Q: Which surface of the target does this minibinder cover?

A: The target is the Chorein N-terminal domain of the lipid transfer protein VPS13 from Chaetomium thermophilum. The binder's strands pair with an exposed strand edge, while its helices cover a largely hydrophobic face of helices and loops. Every structure and outcome here is computed, not measured.

Q: The target sequence is: LEGLVAGLLNRFLGMYVKNFDPKQLKWEVWNGKVRLDNLELQREALDQLKLPINVIKGHLGHLVLHIPWKTLASEQVKINIEDVFLLASPKEEAEYDEDEEARRRHRLKMEKLD

The starting binder is: DNLIVIEIKKPELSPPFDKKKVRDFLNKLSGRDRIVIGIILKHAMKDFRKLALEELSKAEKELEGKDDEESEKKKETVKKLRERWEASGNN

Predicted complex (target, then binder):
């Protein structure tokens, strides 16, 4: 089961984050507590989301996961995220025609997990 | 040439996420921040759910044909995790 969660996290983080060590992640998952600091978001992943801004840089200060291995079937994994930072520039008005749908749907930031 | 900075300090989340907790977090954001973060989070949660279900399917396949006691226990845990994901994100 540790391999399942490690594989999931490695694949997910690889989609959205570019500066993590897969070997360190696997070790921390096995311990049941993952802490990743100073993560950079992959700009290409954010560019695909058709945001109403041009993402220049994304940063996560701290990402902490607690994995209750003994009670995994009955307890949830907890995720704490600190200091999310996006640097962006506005799109030009002529290009800003779209995304009525974006204004209608809102969710928490990137996550997360089991 | 204007720059936009979106900064979010300490969101606390517990997956599988229910829609109320996600909405409460987004309600702390305003204007463009809510729109941007909502889009990012929607897609991240969708991708994470997809990958989680795929990894669960891999585990089920790897356990298929194994019948020792430890393997059967793992099969049950994987099944319960799949049910949890399907219940929480199935809409």
């Amino acid at each position: 089961l540790e391999g399942l969660v490690a594989g999931l996290l490695n694949r997910f983080l690889g989609m959205y984050v570019k500066n993590f060590d897969p070997k360190q992640l696997k070790w921390e998952v096995w311990n049941g507590k993952v802490r990743l600091d100073n993560l950079e978001l992959q700009r290409e992943a954010l560019d695909q989301l058709k945001l109403p801004i041009n993402v220049i840089k994304g940063h996560l200060g701290h990402l902490v996961l607690h994995i209750p291995w003994k009670t995994l079937a009955s307890e949830q994994v907890k995720i704490n995220i600190e200091d999310v930072f996006l640097l962006a520039s506005p799109k030009e008005e002529a290009e800003y025609d779209e995304d009525e749908e974006a204004r209608r749907r809102h969710r928490l930031k990137m996550e997360k997990l089991d | 040439d204007n720059l936009i900075v979106i900064e979010i300090k300490k969101p606390e989340l517990s997956p599988p996420f229910d829609k109320k907790k996600v909405r409460d977090f987004l309600n702390k954001l305003s204007g463009r921040d809510r729109i941007v973060i909502g889009i990012i989070l929607k897609h991240a949660m969708k991708d994470f759910r997809k990958l989680a279900l795929e990894e669960l399917s891999k585990a089920e396949k790897e356990l298929e044909g194994k019948d020792d006691e430890e393997s059967e226990k793992k099969k049950e845990t994987v099944k319960k995790l799949r049910e949890r994901w399907e219940a929480s994100g199935n809409n």

The best design so far is our template. Replaced residues are always the binder's, and the partners they touch are the target's. What about valine in place of Ile8 and proline in place of Lys9?

A: Both original backbones hydrogen-bond to target Asp83, and Ile8 also bonds to and touches Val84. The round is predicted to be helpful and becomes the template. Val8 holds Val84, the Asp83 bonds disappear, and binder Lys10 gains a salt bridge to Glu82. The binder shifts, perhaps settling better around the rigid proline.

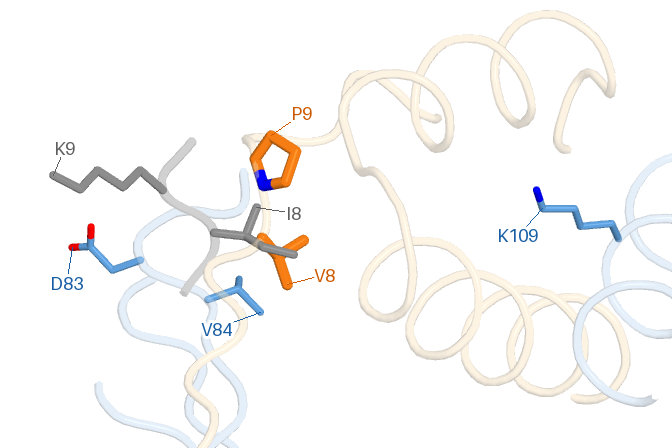
Valine and proline in place of Ile8 and Lys9 near target Asp83 and Val84, with old side chains gray, new ones orange and target residues blue. Dashes in these pictures mark polar contacts in a single prediction; the text follows the consensus of the predictions, so the two can differ.

Q: And histidine in place of Asn2, which touches Pro90, with alanine in place of Pro15, which touches Ile79?

A: These loop replacements are predicted to be harmless, but only improvements are kept. His2 grazes Pro90, while Ala15 bonds to Val77, probably using the backbone NH that proline lacks.

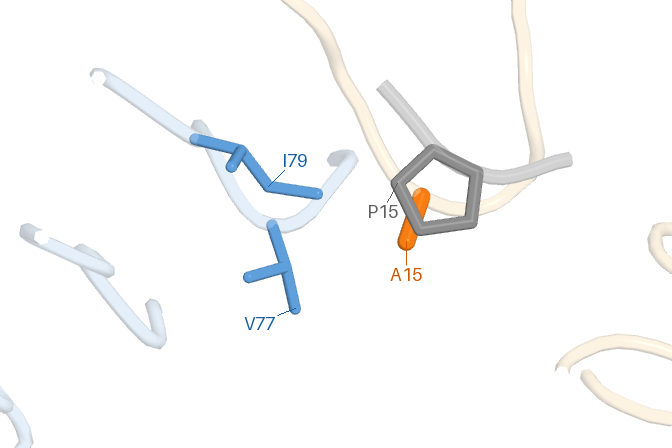
Alanine in place of Pro15, near target Val77 and Ile79.

Q: What about serine in place of Asp1, which has no steady partner, and valine in place of Thr77, on the third helix against Leu1 and Ala73?

A: This pair is predicted to be very helpful and is carried forward. Ser1 stays free and binder Val77 keeps both partners. Trading a hydroxyl for a methyl plausibly suits that nonpolar patch, though neither replacement is tested alone.

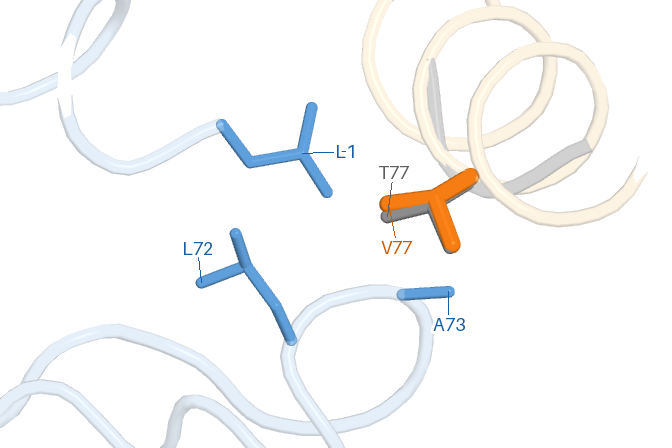
Valine in place of Thr77, near target Leu1 and Ala73.

Q: Suppose histidine in place of Asn2, beside Pro90, comes with glutamine in place of Glu7, which grazes Val84 and Phe85?

A: The prediction is harmless, with no gain. Both new residues only brush the target, which may explain it.

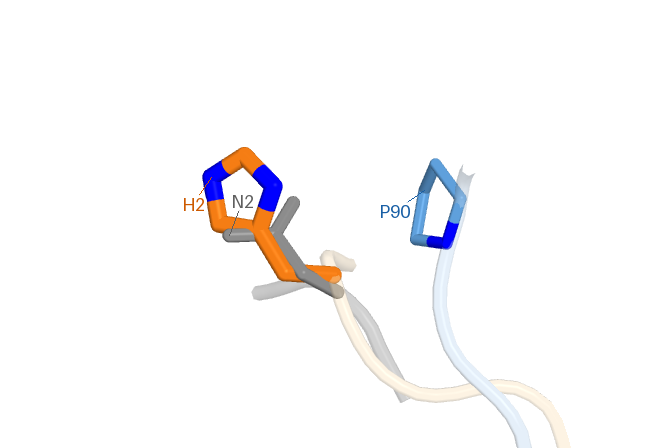
Histidine in place of Asn2, near target Pro90.

Q: How about methionine in place of Ile6, paired with Leu86, and valine in place of Ile35, which skims Pro52?

A: They are predicted to be harmless. Met6 keeps the strand pairing and reaches Ile53, while Val35 remains peripheral. Similar hydrophobic side chains seem interchangeable here.

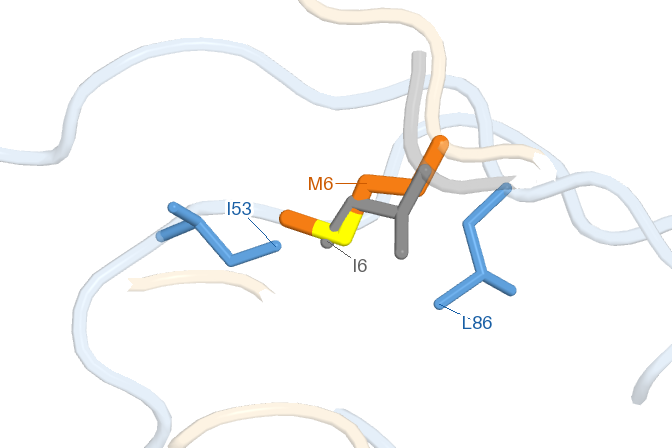
Methionine in place of Ile6, near target Ile53 and Leu86.

Q: And isoleucine in place of Pro11, on the second strand against Ile81, with glutamine in place of His43, on the second helix against Leu49?

A: Predicted to be helpful, both join the template. Gln43 still touches Leu49. Ile11 bonds to Ile81's backbone, and binder Pro9 and Leu13 bond to Asp83 and Ile79. Removing proline probably lets the strand pair more regularly.

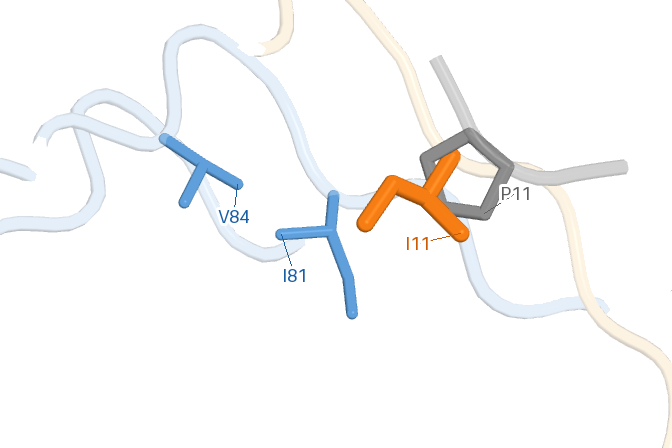
Isoleucine in place of Pro11, near target Ile81 and Val84.

Q: What of valine in place of that Ile11, with tryptophan in place of Ile35, now resting on Pro52?

A: This round is predicted to be harmless. Val11 preserves the Ile81 bond. Trp35 adds Tyr96, Glu101 and Arg104, without evident benefit.

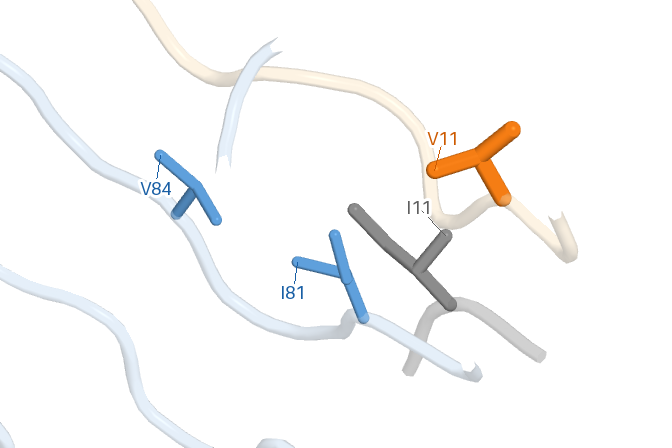
Valine in place of Ile11, near target Ile81 and Val84.

Q: And glycine in place of Pro9, bonded to Asp83, with asparagine in place of Arg84, which hydrogen-bonds to the backbones of Leu72, Ala73 and Glu75?

A: Together they are predicted to be harmless. Gly9 keeps its bond and Asn84 merely brushes Ala73, so the arginine's bonds appear dispensable.

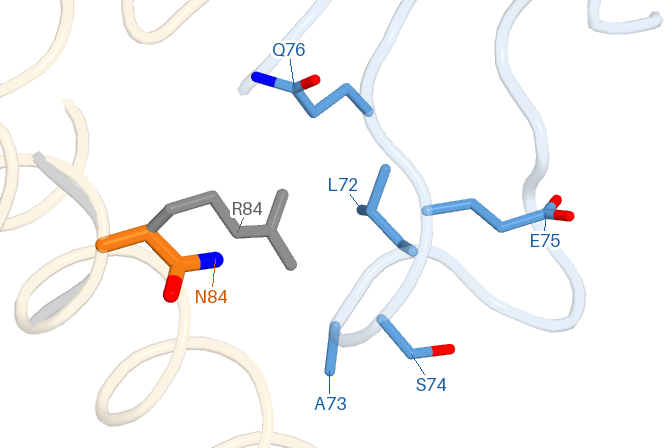
Asparagine in place of Arg84, near target Leu72, Ala73 and Glu75.

Q: How about proline in place of Glu7, now against Phe85, and methionine in place of Phe48, against Leu8 and Phe12?

A: Harmless is the prediction. Pro7 hardly engages, and Met48 retains only Phe12, apparently enough hydrophobic cover.

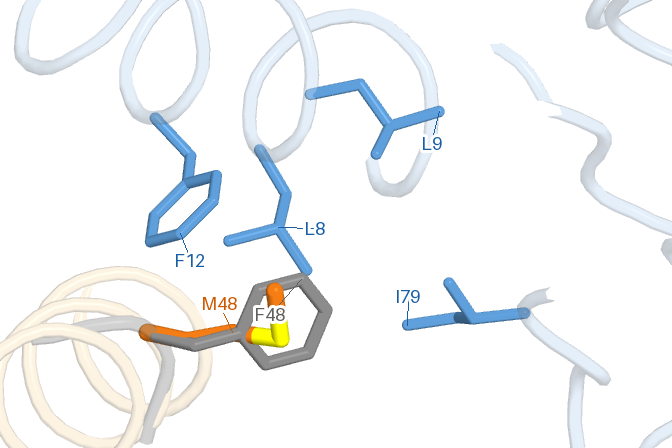
Methionine in place of Phe48, near target Leu8 and Phe12.

Q: What about methionine in place of Glu55 and tryptophan in place of Leu81?

A: Glu55 lies on Leu4, Gly7 and Leu8 and forms a salt bridge with Arg11, while Leu81 touches Leu72. The round is predicted to be harmless. Met55 covers target Leu4, Val5 and Leu8, perhaps offsetting the lost bridge, and Trp81 bonds to Leu72's backbone.

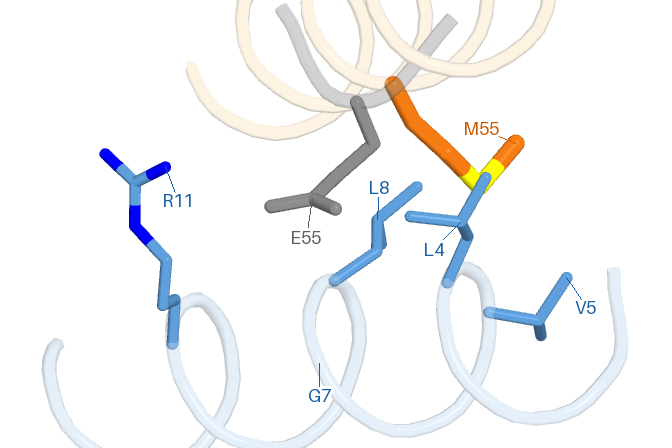
Methionine in place of Glu55, near target Leu4, Leu8 and Arg11.

Q: And phenylalanine in place of Val8, paired with Val84, plus lysine in place of Pro15, which contacts target Gln76, Val77 and Ile79?

A: That is predicted to be very harmful. Phe8 reaches Leu86, binder Ile6 loses its packing there, and Lys15 largely lets go. The ring may crowd the strand, though the loosened loop could also matter.

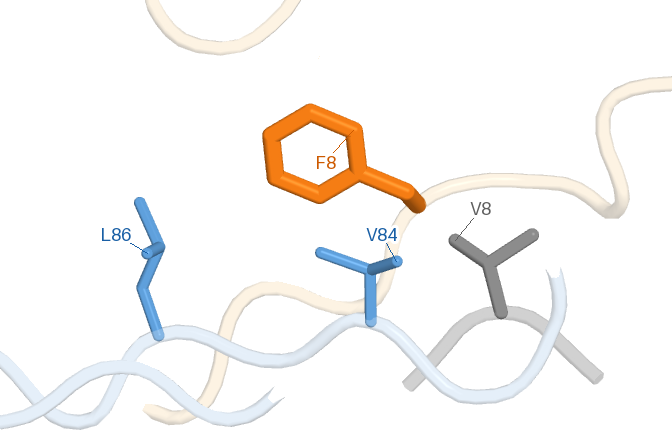
Phenylalanine in place of Val8, near target Val84 and Leu86.

Q: What of isoleucine in place of both Val5 and Val8, which touch Phe85 and Val84 respectively?

A: The pair is predicted to be harmless. Both keep their partners, and Ile8 adds His106, Arg107 and Leu108. Either branched side chain seems to suit this strand.

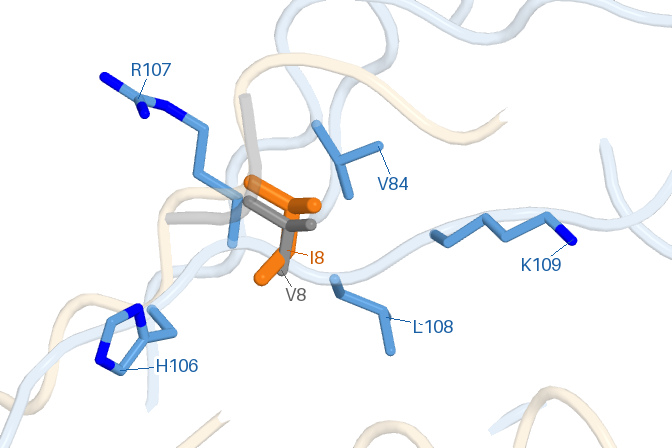
Isoleucine in place of Val8, near target Val84 and His106, with the old binder overlaid on the new pose.

Q: And threonine in place of Ser14, bonded to Gln76, with alanine in place of Pro15, against target Val77 and Ile79?

A: These are predicted to be harmless. Both positions lose backbone bonds to Gln76, but Thr14 still touches it and Ala15 bonds to Val77, possibly an even trade.

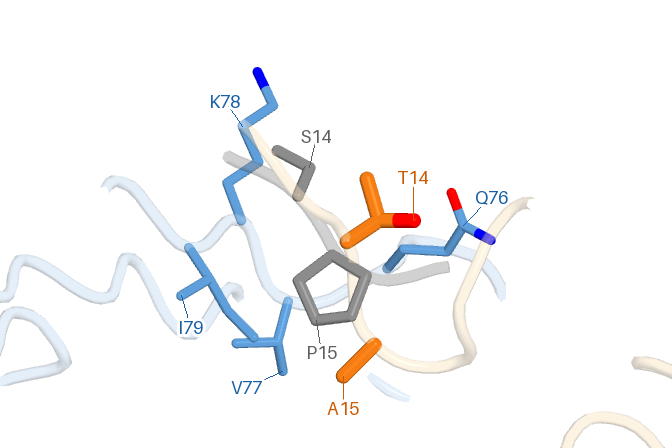
Threonine and alanine in place of Ser14 and Pro15, near target Gln76 and Val77.

Q: How about aspartate in place of Leu3, against Leu87, and tryptophan in place of Phe48, against Leu8 and Phe12?

A: The predicted effect is harmless. Asp3 keeps Leu87 and Trp48 adds Leu9 and Ile79, suggesting room for a larger ring but no need for one.

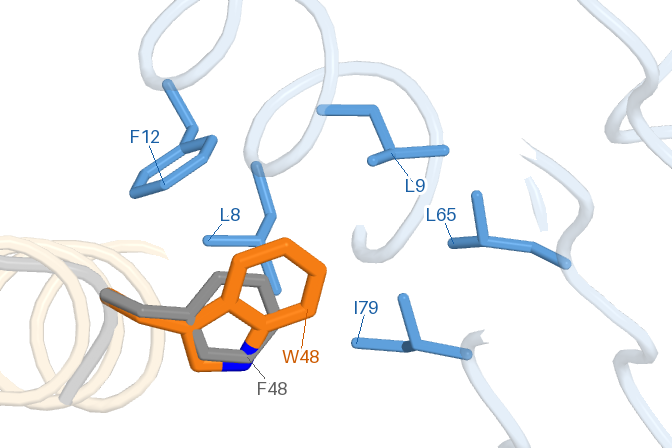
Tryptophan in place of Phe48, near target Leu8, Leu9 and Phe12.

Q: And tyrosine in place of Leu13, paired with Ile79, plus arginine in place of Glu54, salt-bridged to Arg11?

A: This round is predicted to be very harmful. Tyr13 keeps its backbone bond, but Arg54 has no stable partner. Reversing the charge beside Arg11 is a likely cause, although tyrosine's bulk may contribute.

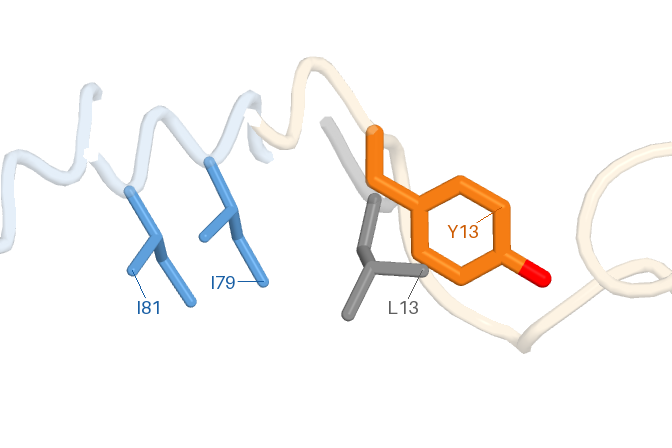
Tyrosine in place of Leu13, near target Ile79 and Ile81.

Q: What about arginine in place of Ala52, against Leu8, and phenylalanine in place of Arg84, bonded to the target's Leu72 loop?

A: They are predicted to be very harmful. Arg52 touches Leu8 and bonds to Asp114, while Phe84 leaves the loop for Leu113. Since asparagine is tolerated at 84, suspicion falls on a long, charged side chain against hydrophobic Leu8, without clearing phenylalanine.

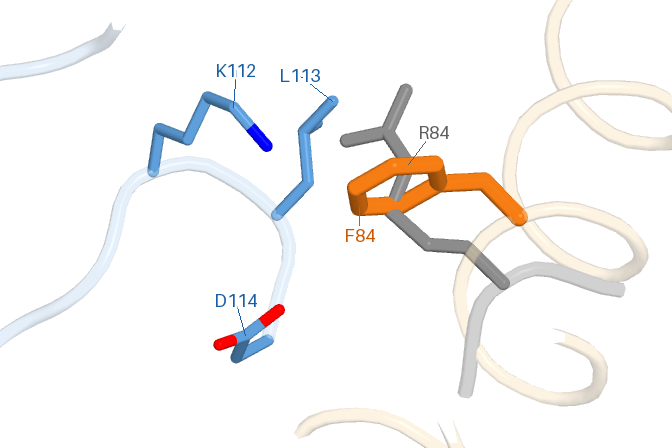
Phenylalanine in place of Arg84, near target Leu113, with the old binder overlaid on the new pose.

Q: And tyrosine in place of Val8, against Val84, with phenylalanine in place of Asp47, which touches Met15 and hydrogen-bonds to Tyr16?

A: The combination is predicted to be harmful. Tyr8 keeps its backbone bond but loses its packing, and Phe47 gains Phe12 but forfeits the hydrogen bond. Either loss could be responsible.

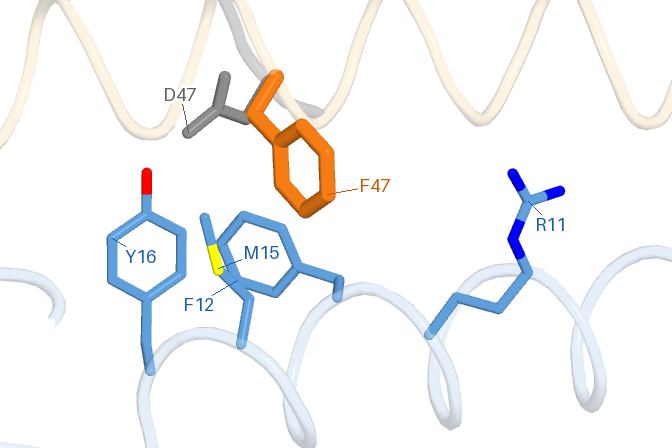
Phenylalanine in place of Asp47, near target Phe12, Met15 and Tyr16.

Q: What of tyrosine in place of both Ile6, paired with Leu86, and Glu55, bridged to Arg11?

A: That is predicted to be harmless. Tyr6 holds Leu86, and Tyr55 lies along Leu4, Gly7, Leu8 and Arg11, so packing may substitute for charge there.

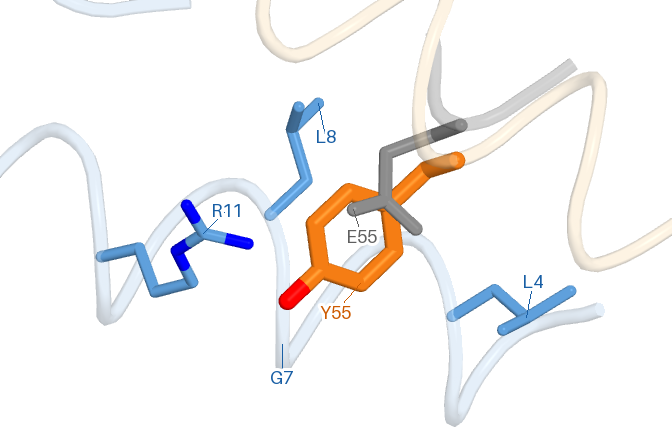
Tyrosine in place of Glu55, near target Leu4, Leu8 and Arg11.

Q: And histidine in place of Val8, against Val84, with methionine in place of Pro15, against target Val77 and Ile79?

A: This is predicted to be slightly harmful. Met15 keeps both partners and bonds to Val77, whereas His8 retains only its backbone bond. A ring again seems a poor fit at 8.

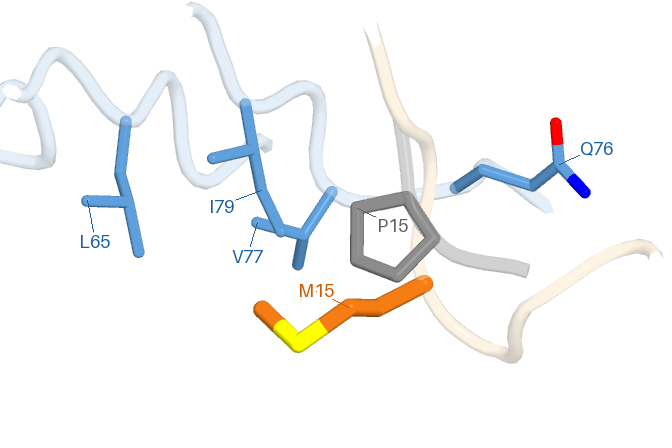
Methionine in place of Pro15, near target Val77 and Ile79.

Q: Which design is best overall?

A: The template from round six, predicted to be far better than the start, carries Ser1, Val8, Pro9, Ile11, Gln43 and Val77: SNLIVIEVPKIELSPPFDKKKVRDFLNKLSGRDRIVIGIILKQAMKDFRKLALEELSKAEKELEGKDDEESEKKKEVVKKLRERWEASGNN

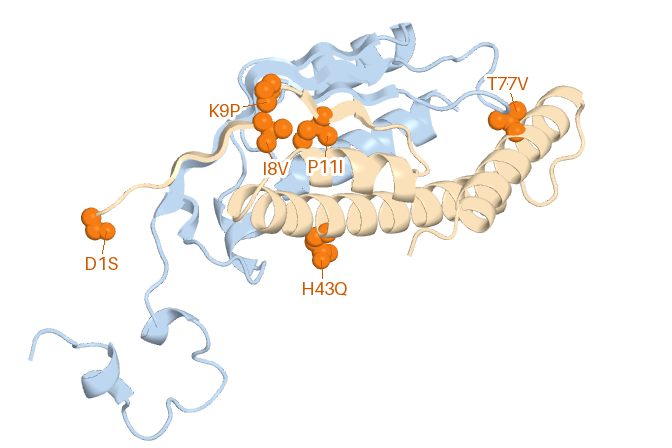
The final complex, with the target pale blue, the binder pale orange and side chains that differ from the start as orange spheres.

Q: So what does this target want from a binder?

A: The predictions favor backbone pairing along the target's strand edge through binder positions 4, 6, 8, 11 and 13, with valine or isoleucine at 8 and 11. They also favor hydrophobic helix faces: binder Val36, Ile39 and Ile40 over the target's Leu46 to Ile53 stretch, a sizeable nonpolar residue at 48 against target Phe12, little Ala52 against target Leu8, and valine at 77 beside target Leu1. Binder Asp47 and Glu54 supply polar partners for target Tyr16 and Arg11, while binder positions 6 and 55 accept varied side chains.

They disfavor rings at binder position 8 and arginine at 52 or 54. Because replacements come in pairs, these assignments are inferences, and binder Tyr13, Lys15, Phe47 and Phe84 remain suspect too.